The site on this target, a PepSY domain-containing protein from Hymenobacter, poses a problem of mixed chemistry. Leucines, valines and alanines lie among acidic and basic side chains on a surface built from strands, loops and a helical stretch. A binder has to cover the nonpolar parts without stranding a charge or an exposed backbone group away from water. Structures and binding outcomes here are all computed, and none comes from a laboratory test.

Target sequence: MSSIPSRQPASTAAAASTEAQARAAVVRFVMQQPNAALYQLDSARVLEVDDHWQILVPRTDWAGRMPNKAAFDVDKQTGAVSPLAVK

Starting binder, a 122-residue nanobody: QVQLQESGGGLVQAGGSLRLSCAVSGSIDSFDVLGWYRQAPGKQREFVASIIAGIYTKYRDSVKGRFTISRDNAKNTVYLQMNSLKPEDTAVYYCNAAKMSPTDTSKSERYWGQGTQVTVSS

Predicted starting complex, target first:
């Protein structure tokens, strides 16, 4: 009997082919964080880059800083949310 | 209106380097995303690199570690440093700037340059 990968991917999201779906994915991601209240989700900016969404969410504690927005990459096909990091 | 002008393209041998510049006629701080795309003959335009929210960077996997996007706010210029060039990198490279529409948060305003040719010979 051949070995096959049997693990289902852990999924927190469905496909995010629309901006509304991408926003919802980021809301779910942020609401799992202990500091969720600091994210100004209603002021989020959404831009399409390649086959992904970039969701920019201001943080109240980052006013006047660089960066002043948290950035999230959302894969349109999987809905996977990845916070972007400063290099 | 907003104008983007690329420069720095040319012919280079594989393994070589080029630095592309994109001069922006307005303040680059007003854009949510600044980036580079490319298109080879007969292919769809593809993403190369972006700066997001002024500081976060994203790269196409095939250029990661070889290409570096950067900006100079004082010169309102975006750069793409391309190292270890391969024939597969041959394309017209386009600068792109985008910001969210003020009237529809589900739309962006996008501006494109005219492109600069990069040709990598084997």
């Amino acid at each position: 009997m051949s070995s096959i990968p049997s693990r289902q991917p852990a999924s927190t999201a469905a496909a995010a082919s629309t901006e509304a779906q991408a926003r919802a994915a980021v809301v779910r991601f942020v609401m799992q964080q202990p500091n969720a209240a600091l994210y100004q989700l209603d002021s989020a900016r959404v831009l399409e880059v390649d086959d992904h969404w970039q969701i920019l969410v201001p943080r109240t504690d980052w006013a006047g800083r660089m960066p002043n927005k948290a950035a999230f990459d959302v894969d349109k096909q999987t809905g996977a949310v990845s916070p972007l990091a400063v290099k | 209106q907003v104008q983007l002008q690329e420069s720095g393209g040319g012919l280079v041998q594989a393994g070589g380097s080029l630095r592309l510049s994109c001069a922006v006629s307005g303040s680059i701080d007003s854009f949510d995303v600044l980036g580079w795309y490319r298109q080879a003959p007969g292919k769809q335009r593809e993403f190369v690199a972006s700066i997001i929210a002024g500081i976060y960077t994203k790269y196409r996997d095939s250029v990661k570690g070889r290409f570096t996007i950067s900006r100079d706010n004082a010169k309102n210029t975006v750069y793409l440093q391309m190292n270890s060039l391969k024939p597969e990198d041959t394309a017209v490279y386009y600068c792109n700037a985008a910001k969210m529409s003020p009237t529809d948060t589900s739309k962006s305003e996008r501006y494109w340059g005219q492109g600069t040719q990069v040709t990598v010979s084997s």

Numbering runs sequentially along each chain and follows no antibody scheme. In the starting model, binder D32 in CDR1 pairs with target R45, while binder V33 and framework residue F47 cover target V49. CDR2 reaches from target Q54 and L56 across to P67 and V86, and CDR3 meets target R45 and E48. Each candidate is built on the current lead, initially this design, and compared with it.

Candidate 1. With D32→W/K99→F in place, the target is predicted to be engaged far worse than by the current lead. Binder D32 had formed a salt bridge with target R45 and rested against L47 and L56, while K99 in CDR3 only grazed target L47. The variant has no reliable pose, so its new contacts cannot be read. Trading two charges for bulky rings removes the salt bridge and may crowd the site, but the two effects cannot be separated.

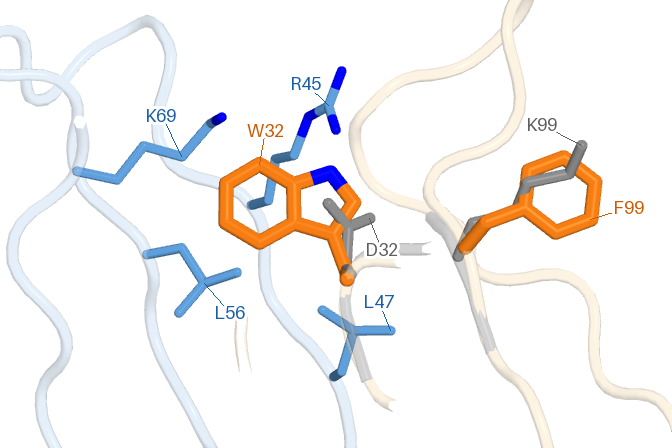
D32→W/K99→F laid onto the earlier design's pose near target R45, L47, L56 and K69, with old side chains gray, new ones orange and target residues blue. Each close-up shows one of several predicted models, with close polar atoms joined by dashes; some don't hold up in repeat predictions, and the text doesn't count them.

Candidate 2. Once A53→I/Y56→W is introduced, the modelled interaction weakens sharply. Both positions are in CDR2. Binder A53 had sat against target L56, and Y56 had lain among target P67, A71, L84, A85 and V86, hydrogen bonding to the backbone of K69. No dependable pose emerges. Both replacements are larger and tryptophan lacks the tyrosine hydroxyl, so a poor fit at either position is plausible.

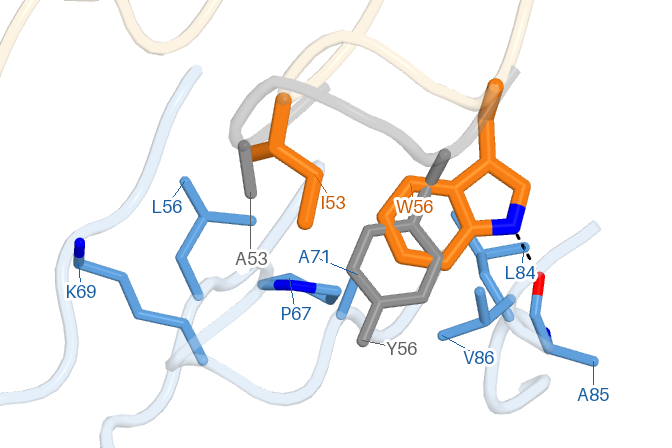
A53→I/Y56→W with target L56, P67, K69, A71 and L84 to V86.

Candidate 3. The expected effect of D32→W/Y56→M is that binding gets much weaker. The model cannot place this binder with confidence. Methionine is nonpolar enough for the pocket around target A71 and V86, but has neither the flat ring of Y56 nor a hydroxyl for the K69 backbone. The salt bridge to target R45 is given up at the same time, so the cost may be shared.

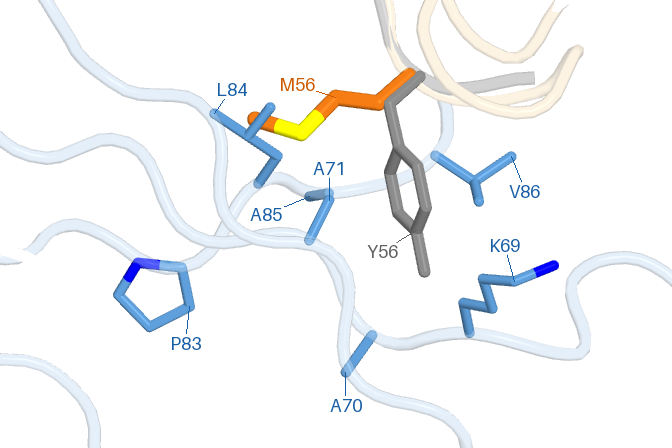
Y56→M laid onto the earlier design's pose, with target K69 to A71 and P83 to V86.

Candidate 4. For S106→T/R110→I, both in CDR3, the prediction is a far looser binder than the current lead. Binder S106 had only brushed target E19, whereas R110 had hydrogen bonded to the backbone of target E48. The variant's placement is unresolved. An isoleucine side chain cannot donate that bond, which makes it the more natural suspect, though neither mutation is tested alone.

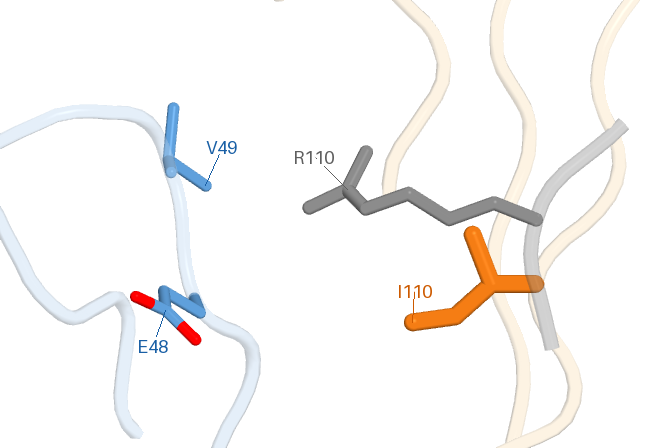
R110→I beside target E48 and V49.

Candidate 5. The I55→D variant is expected to engage the target much less strongly than the current lead. Binder I55 in CDR2 had nestled against target M66, P67 and V86, and with aspartate there is no trustworthy pose. This single mutation carries the whole effect. A carboxylate would probably have to shed water against those nonpolar side chains with no positive partner in return.

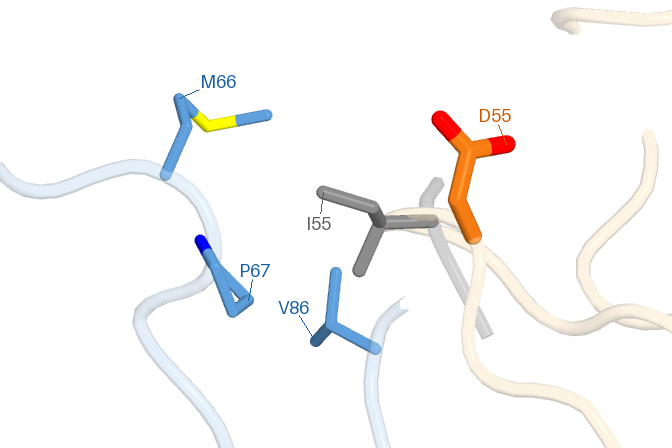
I55→D with target M66, P67 and V86.

Candidate 6. The sequence containing Y56→P/T105→I is predicted to bind far more loosely. Binder T105 in CDR3 had been in marginal contact with target E19, R23 and V46, and Y56 had filled its pocket. Again the model settles on no pose. Proline removes the aromatic ring and hydroxyl and restricts the CDR2 backbone, a plausible cause, although T105→I may contribute.

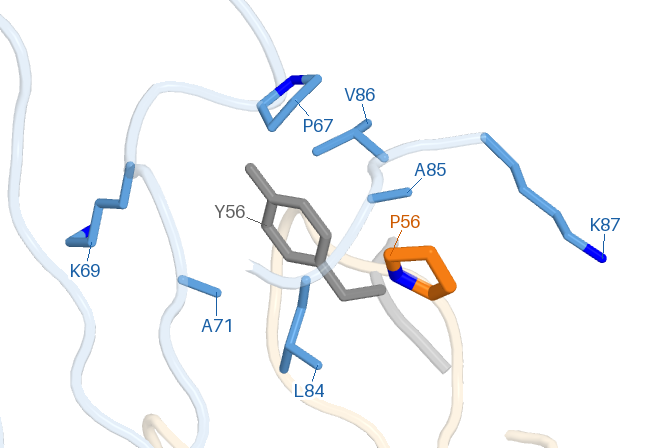
Y56→P with target P67, K69, A71 and L84 to K87.

Candidate 7. With D32→W alone, predicted engagement is worse than for the current lead. Tryptophan still touches target R45, L47 and L56, but the salt bridge is gone and the binder shifts. Binder Y37 gains a hydrogen bond to target D50, and binder I55 and T57 make backbone bonds to target K87 and A85. Meanwhile binder V33, F47 and A53 lose their hold on target L47, V49 and L56, respectively. The new bonds apparently do not repay those losses. The drop is smaller than in candidates 1 and 3, suggesting that K99→F and Y56→M each added harm there.

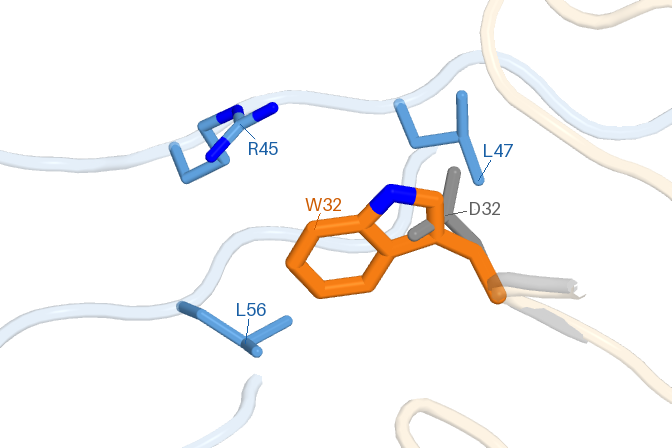
D32→W with target R45, L47 and L56, the old binder laid onto the new pose.

Candidate 8. Once T103→S is introduced, the computed interaction persists essentially unaltered. Binder T103 in CDR3 had no consistent target contact. Serine skims target E19 and R23, and the backbone of binder P102 gains a hydrogen bond to R23. These peripheral, probably water-exposed contacts seem to be worth little, and the starting design remains the lead.

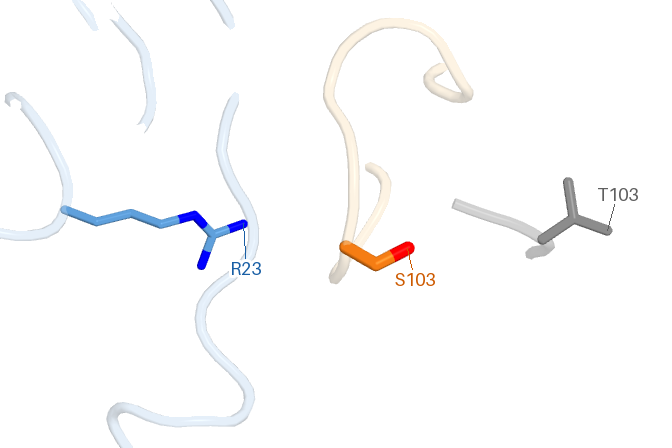
T103→S near target R23, the old binder laid onto the new pose.

Candidate 9. The predicted effect of A53→K/K58→Q is that binding gets much weaker. Binder A53 had met target L56, and K58 in CDR2 had formed a salt bridge with target D73. No credible pose is found. One mutation puts a long, charged side chain by a leucine and the other removes a charge pair, so either could be responsible.

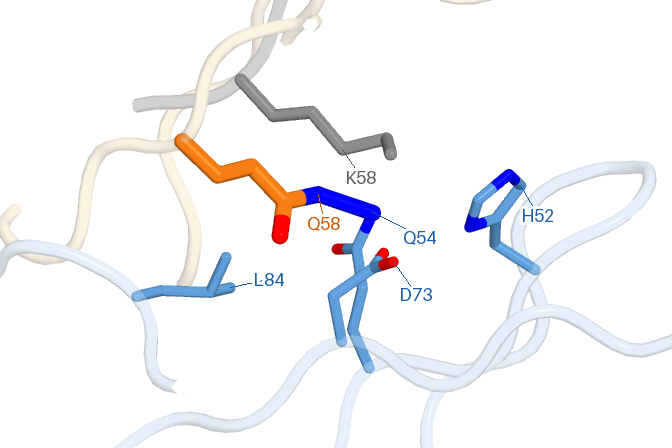
K58→Q with target H52, Q54, D73 and L84.

Candidate 10. V33→I gives a binder that is predicted to be tighter than the current lead. In CDR1, isoleucine keeps the valine's contacts with target L47 and V49 and also reaches Q54. The extra carbon presumably fills spare room over the strands while preserving a branched, nonpolar shape. This candidate becomes the lead, and V33→I is carried forward.

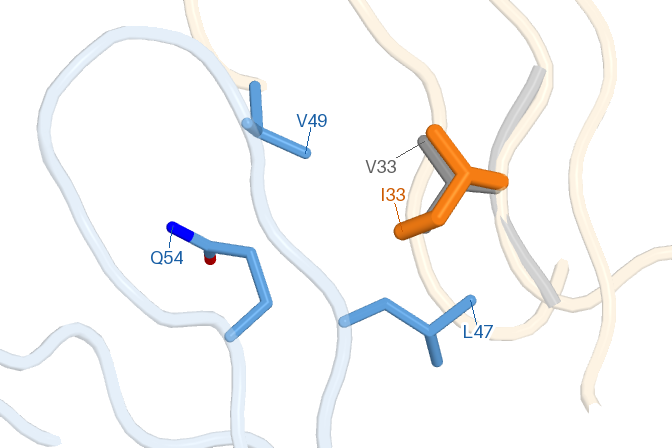
V33→I with target L47, V49 and Q54.

Candidate 11. The G54→R/Y56→K variant is predicted to engage the target far less strongly than the current lead. Binder G54 had no regular target contact, though glycine may help CDR2 turn. Lysine at 56 would bring a charge into the largely nonpolar pocket by target A71, L84 and V86. The pose is too uncertain to check either idea. Tryptophan, methionine, proline and lysine at 56 have all fared badly, each alongside a second mutation.

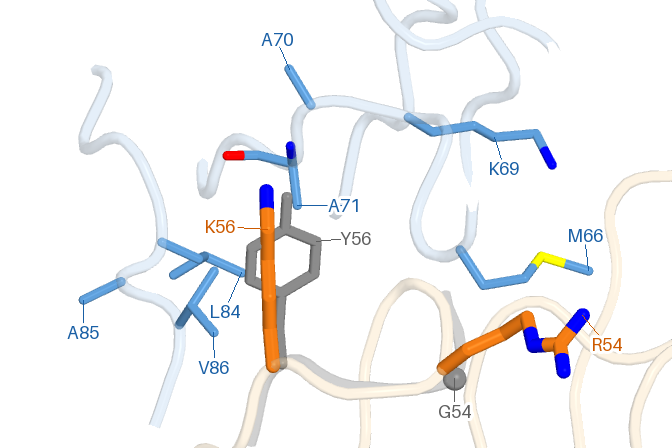
G54→R/Y56→K with target M66, K69 to A71 and L84 to V86.

Candidate 12. The sequence containing S108→G is computed to bind much more loosely. Binder S108 in CDR3 had only a faint contact with target L47, and glycine has no lasting one. Binder M100 gains contacts with target L47, Q54 and L56, while binder D32 loses L47 and L56 and I33 loses V49. The serine's own contact does not explain so large a drop. Added flexibility may let CDR3 rearrange at the expense of CDR1.

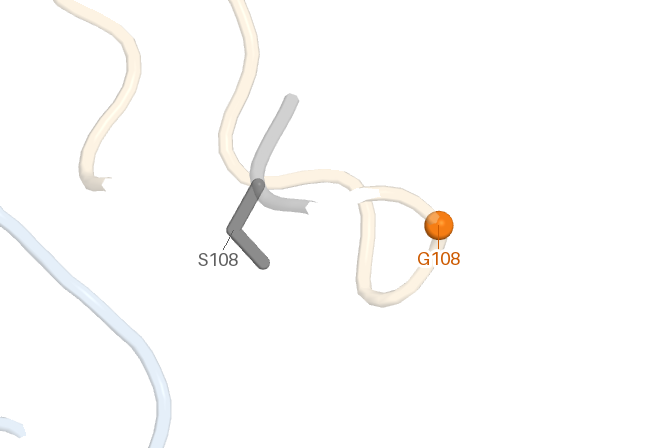
S108→G, the old binder laid onto the new pose, with no target residue close enough to be drawn.

Candidate 13. With M100→E in place, the target is expected to be engaged far worse than by the current lead. Methionine had lain along target R45. Glutamate keeps that contact and adds a salt bridge, while binder I33 loses target V49. The charge pair looks attractive, but binder D32 already pairs with R45 in the lead, and a second carboxylate may cost more in lost hydration and repulsion than it returns.

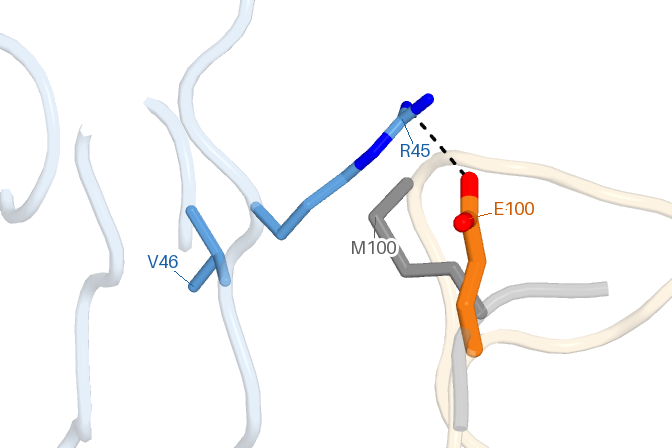
M100→E with target R45 and V46.

Candidate 14. Once T103→S/D104→I is introduced, the predicted interaction strengthens greatly. Neither original CDR3 residue had a stable target contact. Now S103 lightly meets target E19 and R23, and I104 rests on A20 in the helix. Elsewhere, binder F47 gains a backbone hydrogen bond to target D50, and binder I52 and A98 gain contacts with target L56 and L47. Binder D32 loses L47, and I33 loses V49.

Because T103→S alone was neutral on the starting design, D104→I is the likelier driver, though the two may cooperate. Isoleucine offers a nonpolar surface to the alanine and removes a negative charge near target E19. Both mutations are carried forward in the new lead.

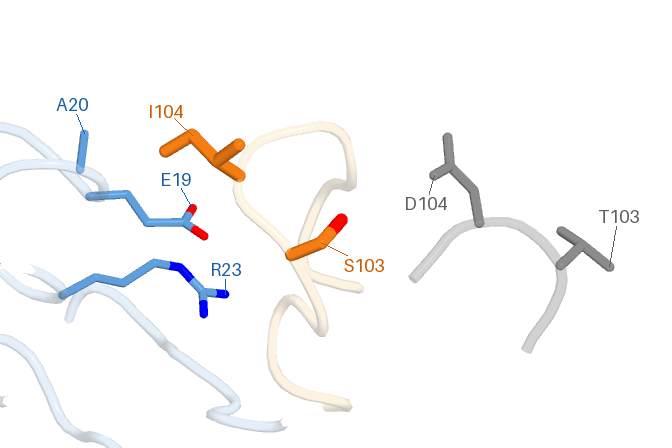
T103→S/D104→I with target E19, A20 and R23, the old binder laid onto the new pose.

Candidate 15. The modelled effect of S101→G is that binding gets far weaker. In the lead, binder S101 hydrogen bonds to target E19 and uses its backbone to bond with R23 and the V46 backbone. Glycine replaces this network with a backbone bond to target R45. Binder I104 moves from target A20 to R23, D32 loses its close fit against R45, and M100 loses Q54. The serine appears to hold CDR3 in register between helix and strand.

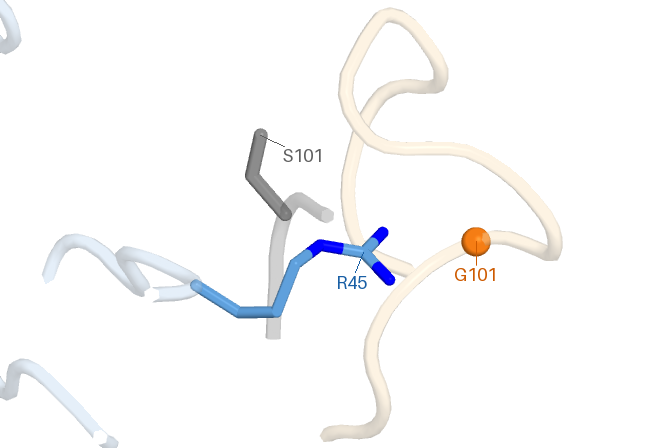
S101→G near target R45, the old binder laid onto the new pose.

Candidate 16. For D32→L/A98→S, the prediction is a much looser binder than the current lead. Leucine touches target L47 but abandons R45 and the salt bridge, and S98 in CDR3 loses the alanine's contact with L47. The binder shifts, bringing its Y37 onto target D50 and its I55 backbone into a bond with K87. Binder F47 lets go of target V49 and D50, and I52 of Q54. The shift resembles that seen with D32→W, suggesting that the aspartate sets the orientation, although A98→S may share the cost.

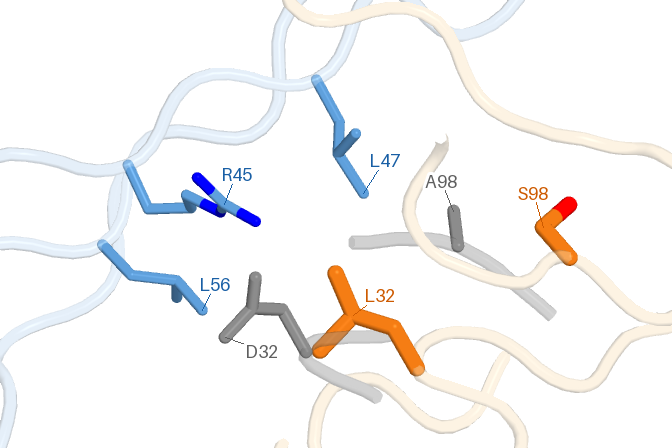
D32→L/A98→S with target R45, L47 and L56.

Candidate 17. The I55→V/P102→R variant is predicted to engage the target about as strongly as the current lead. Binder I55 in the lead touches target P67 and V86, and valine touches M66 as well. Binder P102 had grazed target R23, A44 and R45. Arginine lies against R45, bringing like charges together, while binder D32 loses its close fit to R45 and M100 its backbone bond there. A gain and a loss may cancel, or both mutations may matter little. Neither is kept from this candidate.

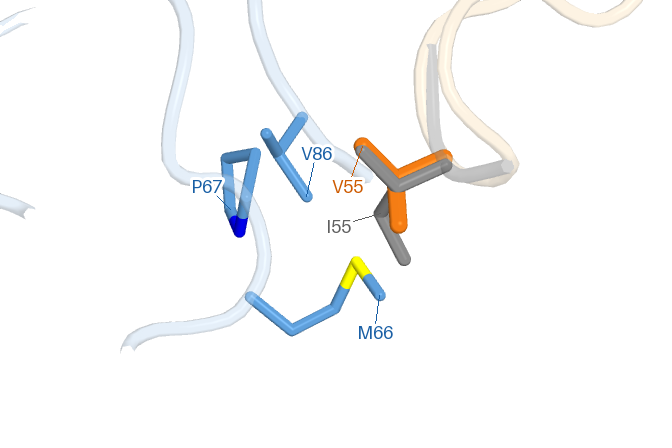
I55→V with target M66, P67 and V86.

Candidate 18. The sequence containing I55→V/K99→Y is predicted to bind more tightly than the current lead. Valine again covers target M66, P67 and V86, retaining the nonpolar character that aspartate lacked. Tyrosine at 99, like the lysine before it, only skirts target R45, so its contacts do not explain the gain. Removing a positive charge near that arginine may help, but neither mutation is tested alone. Both are kept.

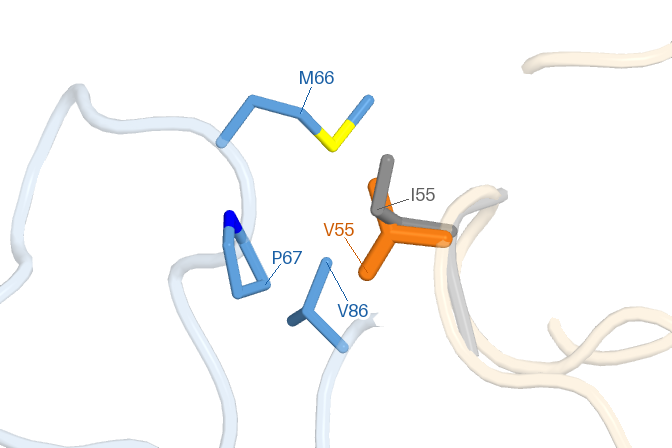
I55→V against target M66, P67 and V86.

Candidate 18 is the best design overall, carrying V33→I/I55→V/K99→Y/T103→S/D104→I. It has a confidently modelled interface and is predicted to bind far better than the starting design.

Final sequence: QVQLQESGGGLVQAGGSLRLSCAVSGSIDSFDILGWYRQAPGKQREFVASIIAGVYTKYRDSVKGRFTISRDNAKNTVYLQMNSLKPEDTAVYYCNAAYMSPSITSKSERYWGQGTQVTVSS

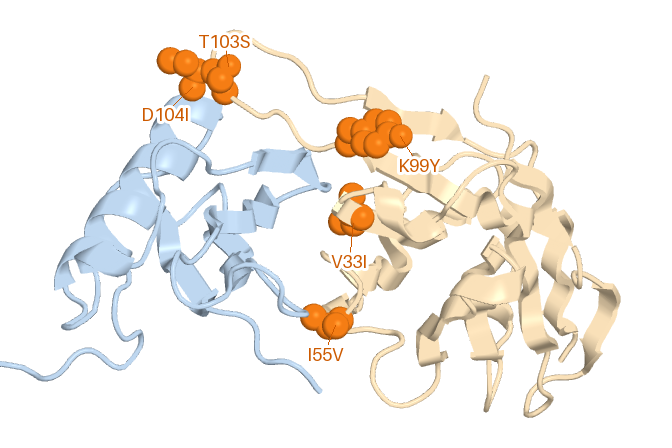
The whole final complex, with the target pale blue, the binder pale orange and side chains that differ from the start shown as orange spheres.

The predictions favor a binder that covers the target's nonpolar patches while keeping a few well-placed polar anchors. Over target L47, V49 and L56, they favor nonpolar side chains: binder I33, F47, I52, A53, A98 and M100. Target M66, P67 and V86 suit a branched aliphatic residue at binder position 55. The neighboring pocket is best served by binder Y56, with its bond to the target K69 backbone. At the helix, isoleucine at binder position 104 is favored over target A20.

The polar anchors best supported by single mutations are binder D32, paired with target R45, and binder S101, linking target E19, R23 and V46. Binder K58 against target D73 and R110 against the E48 backbone also look worth keeping, though the evidence comes only from double mutations. The predictions disfavor acidic residues at binder positions 55 and 100, hydrophobic replacements for D32, and glycine at 101 or 108. They also caution against valuing a new salt bridge or hydrogen bond without checking what the rest of the interface gives up.